The target was the IPT/TIG domain of Drosophila melanogaster Suppressor of hairless protein.

Target sequence: PIVNSLNLNGGGDVAMLELSGDNFTPHLQVWFGDVEAETMYRCTETLLCVVPEISQFRGEWLWVRQPTQVPISLVRNDGIIYATGLTFTYT

Starting minibinder sequence: SSPAEERRYEYSILYLSIALRVLEKLDPSIKELEEKKKRIESLKKKFGKNKYFMSLYKKVKSKIDRLIKKKRQ

Backbone model:
């Protein structure tokens, strides 16, 4: 799978991130750093996920910076890890 | 160190962190466990002098080795 862009949608009670790309399957979960996010498969080009609360990250985590930036990964249910090369910034 | 090397180091730590959690949450096949083992050995060649890297590496390697033995009985 390939992720081309991230689109934040914060219009509700819960911040949602839309991942646009290709070759998505229902077996993928989105990870913010080393924290797994609730993920919803839409189609082969779209995943939707719940942005984890920043409190879920350990303070010792190497990637926590100001502004807080976390790499985005995809993890398949058989354990394969795909680096996306993209980051999400908490404001 | 260069920005590119710092980025590669950061991604190596990320991979180990995710792998540790994956090994706790999921049940990868022996084939996938062997592929992860190969990947972390490759990372060790680059970052094996770094103490923090090695502490994570040892945890992940130990878990992989135990899981492979368990699956082979």
């Amino acid at each position: 799978p390939i992720v081309n862009s991230l689109n934040l949608n914060g219009g509700g009670d819960v911040a949602m991130l839309e991942l646009s790309g290709d070759n998505f399957t229902p077996h993928l979960q989105v990870w913010f750093g080393d924290v797994e996010a609730e993920t919803m498969y839409r189609c082969t080009e779209t995943l939707l996920c719940v942005v984890p609360e920043i409190s879920q990250f350990r303070g010792e985590w190497l990637w926590v910076r100001q502004p807080t930036q976390v790499p985005i990964s995809l993890v398949r249910n058989d354990g394969i890890i795909y680096a996306t090369g993209l980051t999400f910034t908490y404001t | 160190s260069s920005p590119a090397e710092e980025r590669r180091y950061e991604y190596s730590i990320l991979y180990l962190s995710i792998a540790l959690r994956v090994l706790e949450k999921l049940d990868p096949s022996i084939k996938e466990l062997e592929e992860k083992k190969k990947r972390i050995e490759s990372l060790k060649k680059k970052f094996g002098k770094n103490k923090y890297f090695m502490s994570l590496y040892k945890k992940v390697k130990s878990k992989i080795d135990r899981l492979i033995k368990k699956k082979r009985q």

All structures and changes in binding described here were computed, not measured.

The first mutation, Y52R, replaced a tyrosine in binder helix 3 that had no stable contact with the target. Y52R was a predicted gain for binding, and this variant became the reference, the design on which further mutations were made and judged. The arginine lay against target W63, suggesting that its long, flexible side chain could reach a loop the tyrosine had missed.

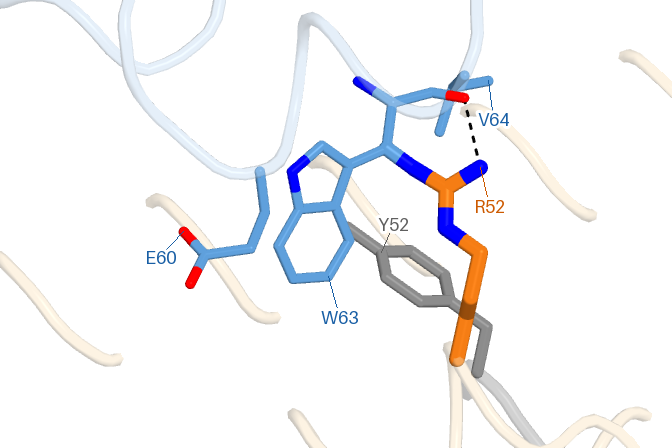
Y52R is shown with target E60, W63 and V64, with the old side chain gray, the new one orange and target residues blue. Each close-up shows one of several predicted models, with close polar atoms joined by dashes; the text goes by what most predictions agree on, which may be fewer bonds.

I18Y+K59Y changed a helix 1 isoleucine nestled against target W31, D34 and I81, and a helix 3 lysine with no steady partner. With both present, the binder's predicted hold loosened greatly. No reliable bound arrangement emerged. A bulky ring may not have fitted at position 18, although that mutation was not tested alone.

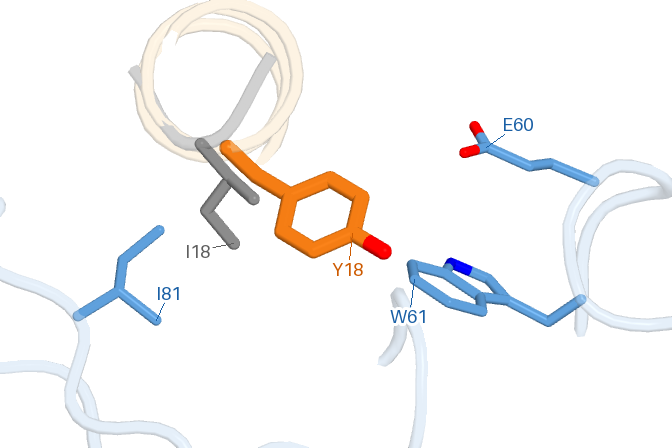
I18Y is shown with target E60, W61 and I81, the old binder superimposed on the new pose.

L56I altered a helix 3 leucine that rested on target E60. The variant's modelled engagement with the target faded, and it was set aside. The isoleucine touched target E60 and W61, while binder Y15 lost target I81. Other contacts formed along helix 1, so the cause of the decline was unclear.

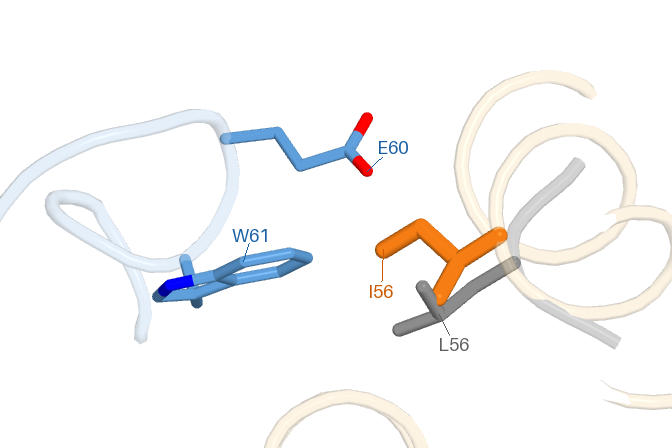
L56I is shown with target E60 and W61.

E10L+A19W changed two helix 1 residues that only grazed the target, at R65 and I81 respectively. The predicted grip loosened sharply. The leucine met target W61 and W63, and the tryptophan met target G79 and I81, but the binder shifted, and its S17 and I18 lost interactions with target D34. The added hydrophobic contacts may have come at the cost of the helix's seating.

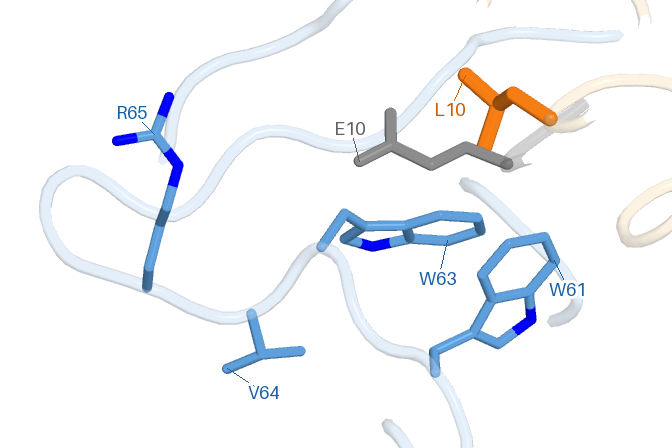
E10L is shown with target W61, W63, V64 and R65.

R21Y replaced a helix 1 arginine that lay against target W31 and D34 and hydrogen-bonded to the D34 backbone. Introducing it greatly decreased predicted affinity. The binder could no longer be placed with confidence, perhaps because a rigid, neutral ring was a poor substitute for a flexible cation beside an aspartate.

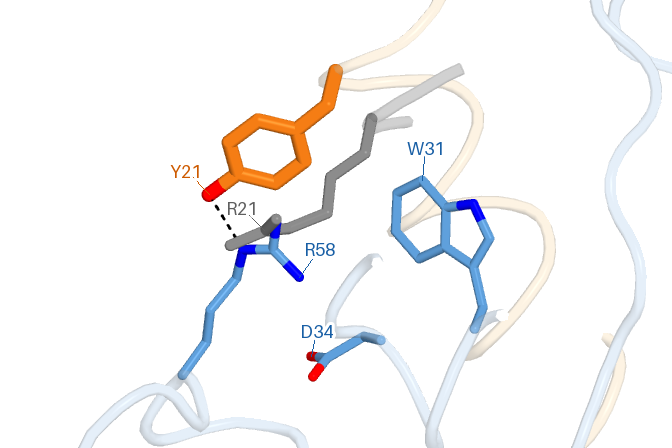
R21Y is shown with target W31, D34 and R58.

I18N put an amide in place of the binder isoleucine that touched target W31, D34 and I81. It was a large loss for predicted binding. No dependable pose remained, which suggested that the nonpolar surfaces of target W31 and I81 needed a hydrophobic partner.

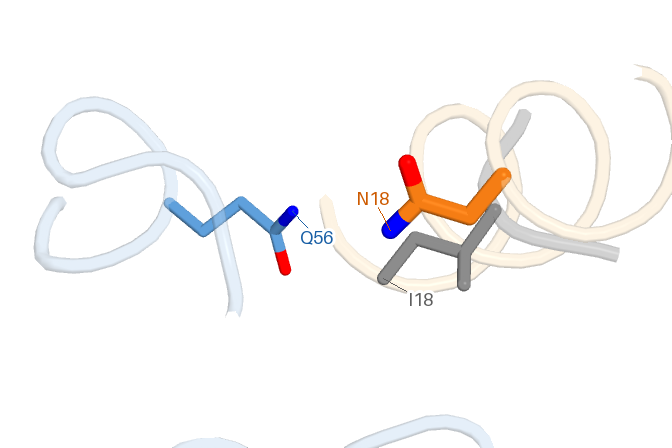
I18N is shown with target Q56, the old binder superimposed on the new pose.

L14S shortened a helix 1 side chain that contacted target G33, W61 and P71. With serine present, the computed hold loosened. The serine hydrogen-bonded to the backbone of target G33 and touched target W63, but no longer reached W61 or P71, and several binder contacts with target D34 disappeared. The new bond probably could not repay the lost packing.

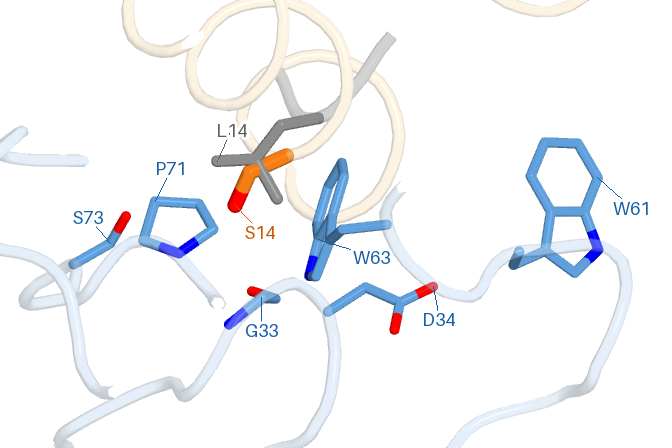
L14S is shown with target G33, D34, W61, W63, P71 and S73.

E10Y+K59Y replaced the binder glutamate that brushed target R65 and the unpartnered lysine of helix 3. Predicted engagement remained about steady, and the reference was kept. Binder Y10 lay against target E60, W61 and W63, while Y59 found no lasting partner and Y15 lost target I81. Extra contact with this target loop apparently brought no net benefit.

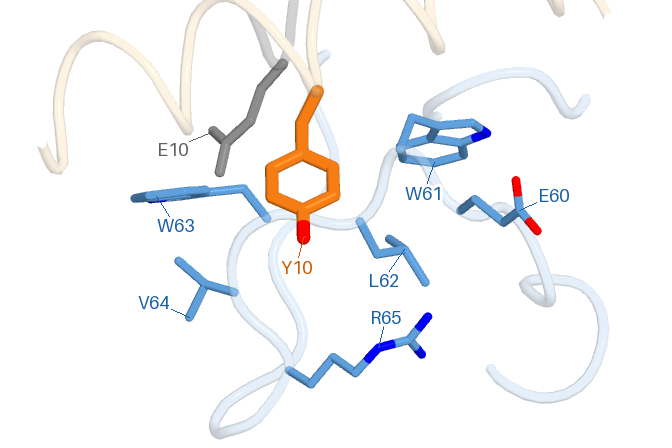
E10Y is shown with target E60, W61, L62, W63, V64 and R65.

E10R+L14E reversed the binder's charge near target R65 and replaced the leucine that touched target G33, W61 and P71. The modelled grip neither tightened nor loosened appreciably, and the pair was not retained. The arginine met target W63, and the glutamate lay along target W61, W63 and P71. Glutamate may have been long enough to preserve some of leucine's packing, although R10 or a new salt bridge from binder R21 to target E60 could have compensated.

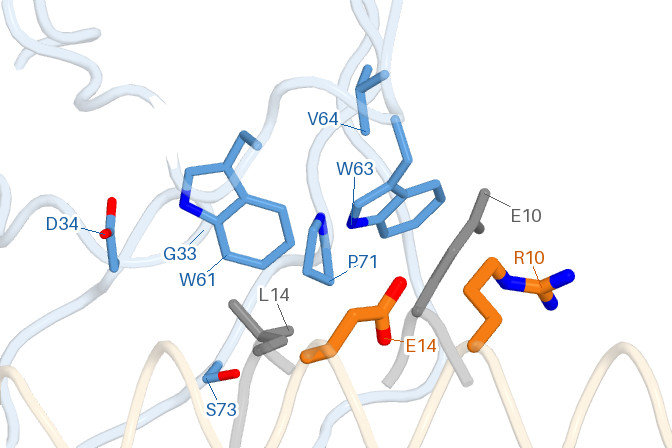
L14E and E10R are shown with target G33, D34, W61, W63, V64, P71 and S73.

Y11A+L14D trimmed a helix 1 tyrosine that skimmed target P71 and again replaced the leucine beside target G33, W61 and P71. Introducing the pair decreased computed affinity severely. The binder's placement became uncertain. Aspartate, short and polar like serine, plausibly left position 14 underfilled, but removal of the tyrosine may also have mattered.

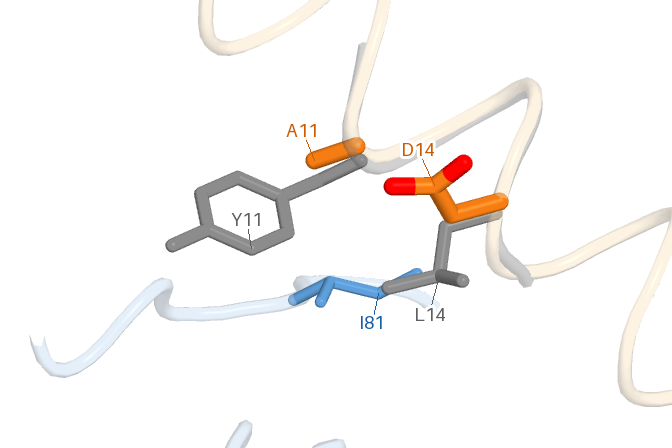
L14D and Y11A are shown with target I81, the old binder superimposed on the new pose.

R21F+R52L exchanged two binder arginines, the first against target W31 and D34 and the second against target W63. The pair was a large predicted loss for binding. No trustworthy pose was obtained. The result echoed R21Y in suggesting that a ring did not suit position 21, although the two mutations could not be separated.

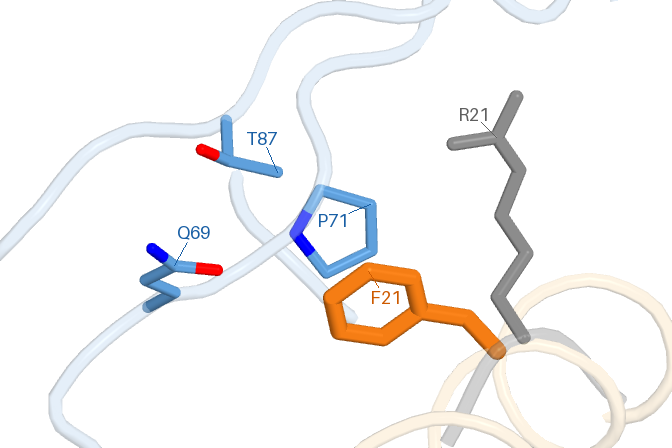
R21F is shown with target Q69, P71 and T87, the old binder superimposed on the new pose.

S17R lengthened a helix 1 serine that touched and hydrogen-bonded to target D34. With arginine present, the predicted hold stayed much the same, and the reference stood. The arginine formed a salt bridge with target D34 and reached target W61, seemingly trading one polar interaction for another of similar worth.

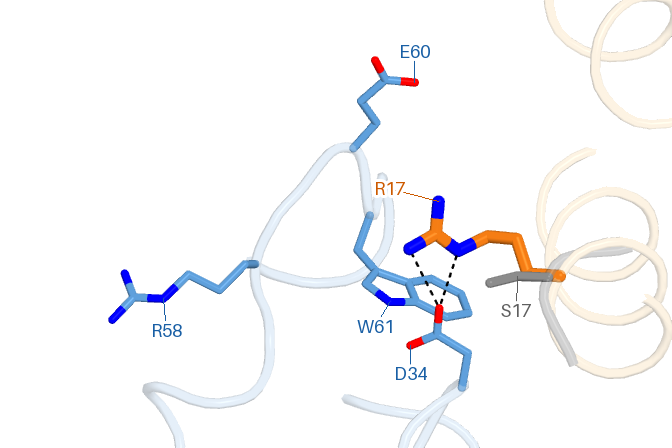
S17R is shown with target D34, R58, E60 and W61.

R21K substituted another cation for the binder arginine that contacted target W31 and D34. Modelled engagement intensified, and Y52R+R21K became the reference. The lysine preserved the packing and backbone hydrogen bond and made a salt bridge with target D34 that the preceding reference lacked. Its compact charged tip may have fitted better, though arginine had also made that bridge in the starting design.

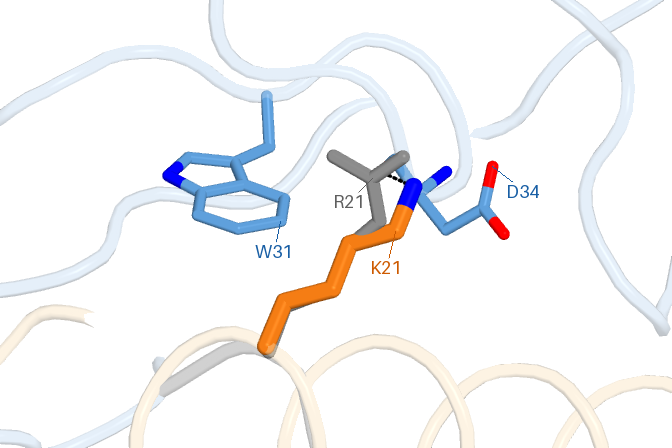
R21K is shown with target W31 and D34.

E35R+L56I changed residues in binder helices 2 and 3, neither of which had a stable target contact in the new reference. The predicted grip tightened, and both mutations were carried forward. The arginine only brushed target I80, while the isoleucine settled on target E60. Because L56I alone had been unfavorable earlier, the gain might have reflected E35R, the pairing or the K21 background; the contacts did not settle which.

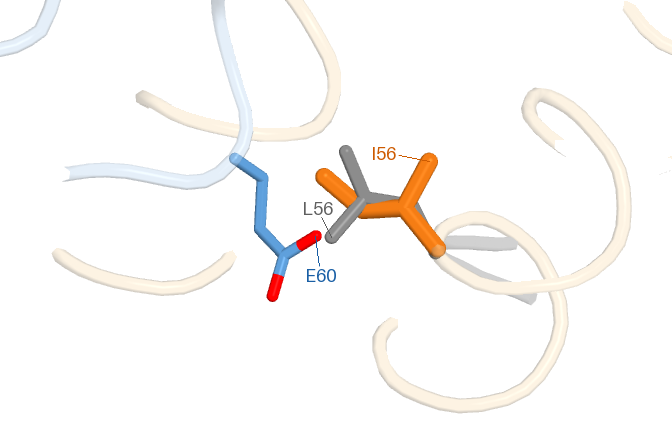
L56I is shown with target E60.

K36L replaced a helix 2 lysine that hydrogen-bonded to the backbone of target G79. Introducing it decreased predicted affinity steeply, and it was not kept. The leucine had no steady partner, binder V22 lost target I81, and binder E10 lost its salt bridge with target R65. Binder E32 also came near the like-charged target D78. The lysine had probably both anchored helix 2 and offset the local negative charge.

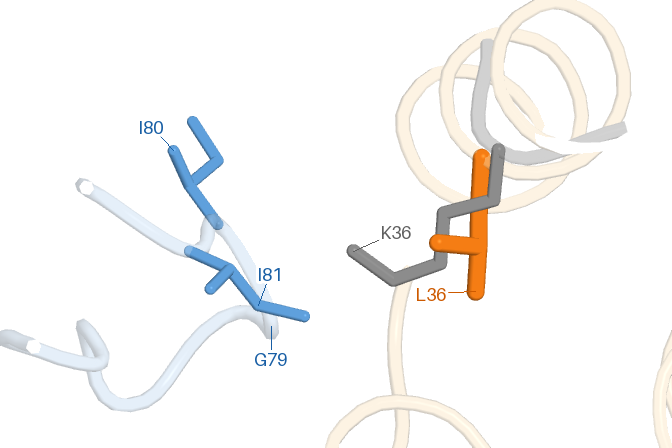
K36L is shown with target G79, I80 and I81.

The best design overall was R21K+E35R+Y52R+L56I, which had a confidently modelled interface and was predicted to bind far better than the start.

Final sequence: SSPAEERRYEYSILYLSIALKVLEKLDPSIKELERKKKRIESLKKKFGKNKRFMSIYKKVKSKIDRLIKKKRQ

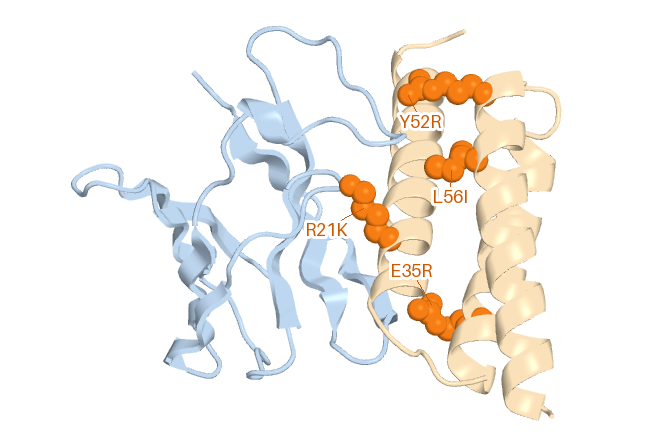
The whole final complex is shown with the target pale blue, the binder pale orange and the side chains that differ from the start as orange spheres.

Taken together, the predictions favored a binder whose helix 1 laid aliphatic side chains across the target: L14 on target G33, W61 and P71, I18 on target W31 and I81, and V22 on target G79 and I81. Beside them, they favored flexible cations, especially lysine at position 21 for target D34 and at position 36 for the backbone of target G79. Binder K25 paired with target E36, and binder R52, I56 and K59 gathered around target E60, although among these only R52 showed a benefit on its own. Position 17 accepted serine or arginine, and position 10 tolerated tyrosine or arginine in the pairs tested.

The predictions disfavored short polar residues at binder positions 14 and 18, aromatic rings at 21 and leucine in place of K36. Large rings at 18 and 19 were also suspect, though seen only in double mutants. Added contacts with the target loop around W61 and W63 did not reliably help, particularly when the binder gave up contacts with target D34 or I81.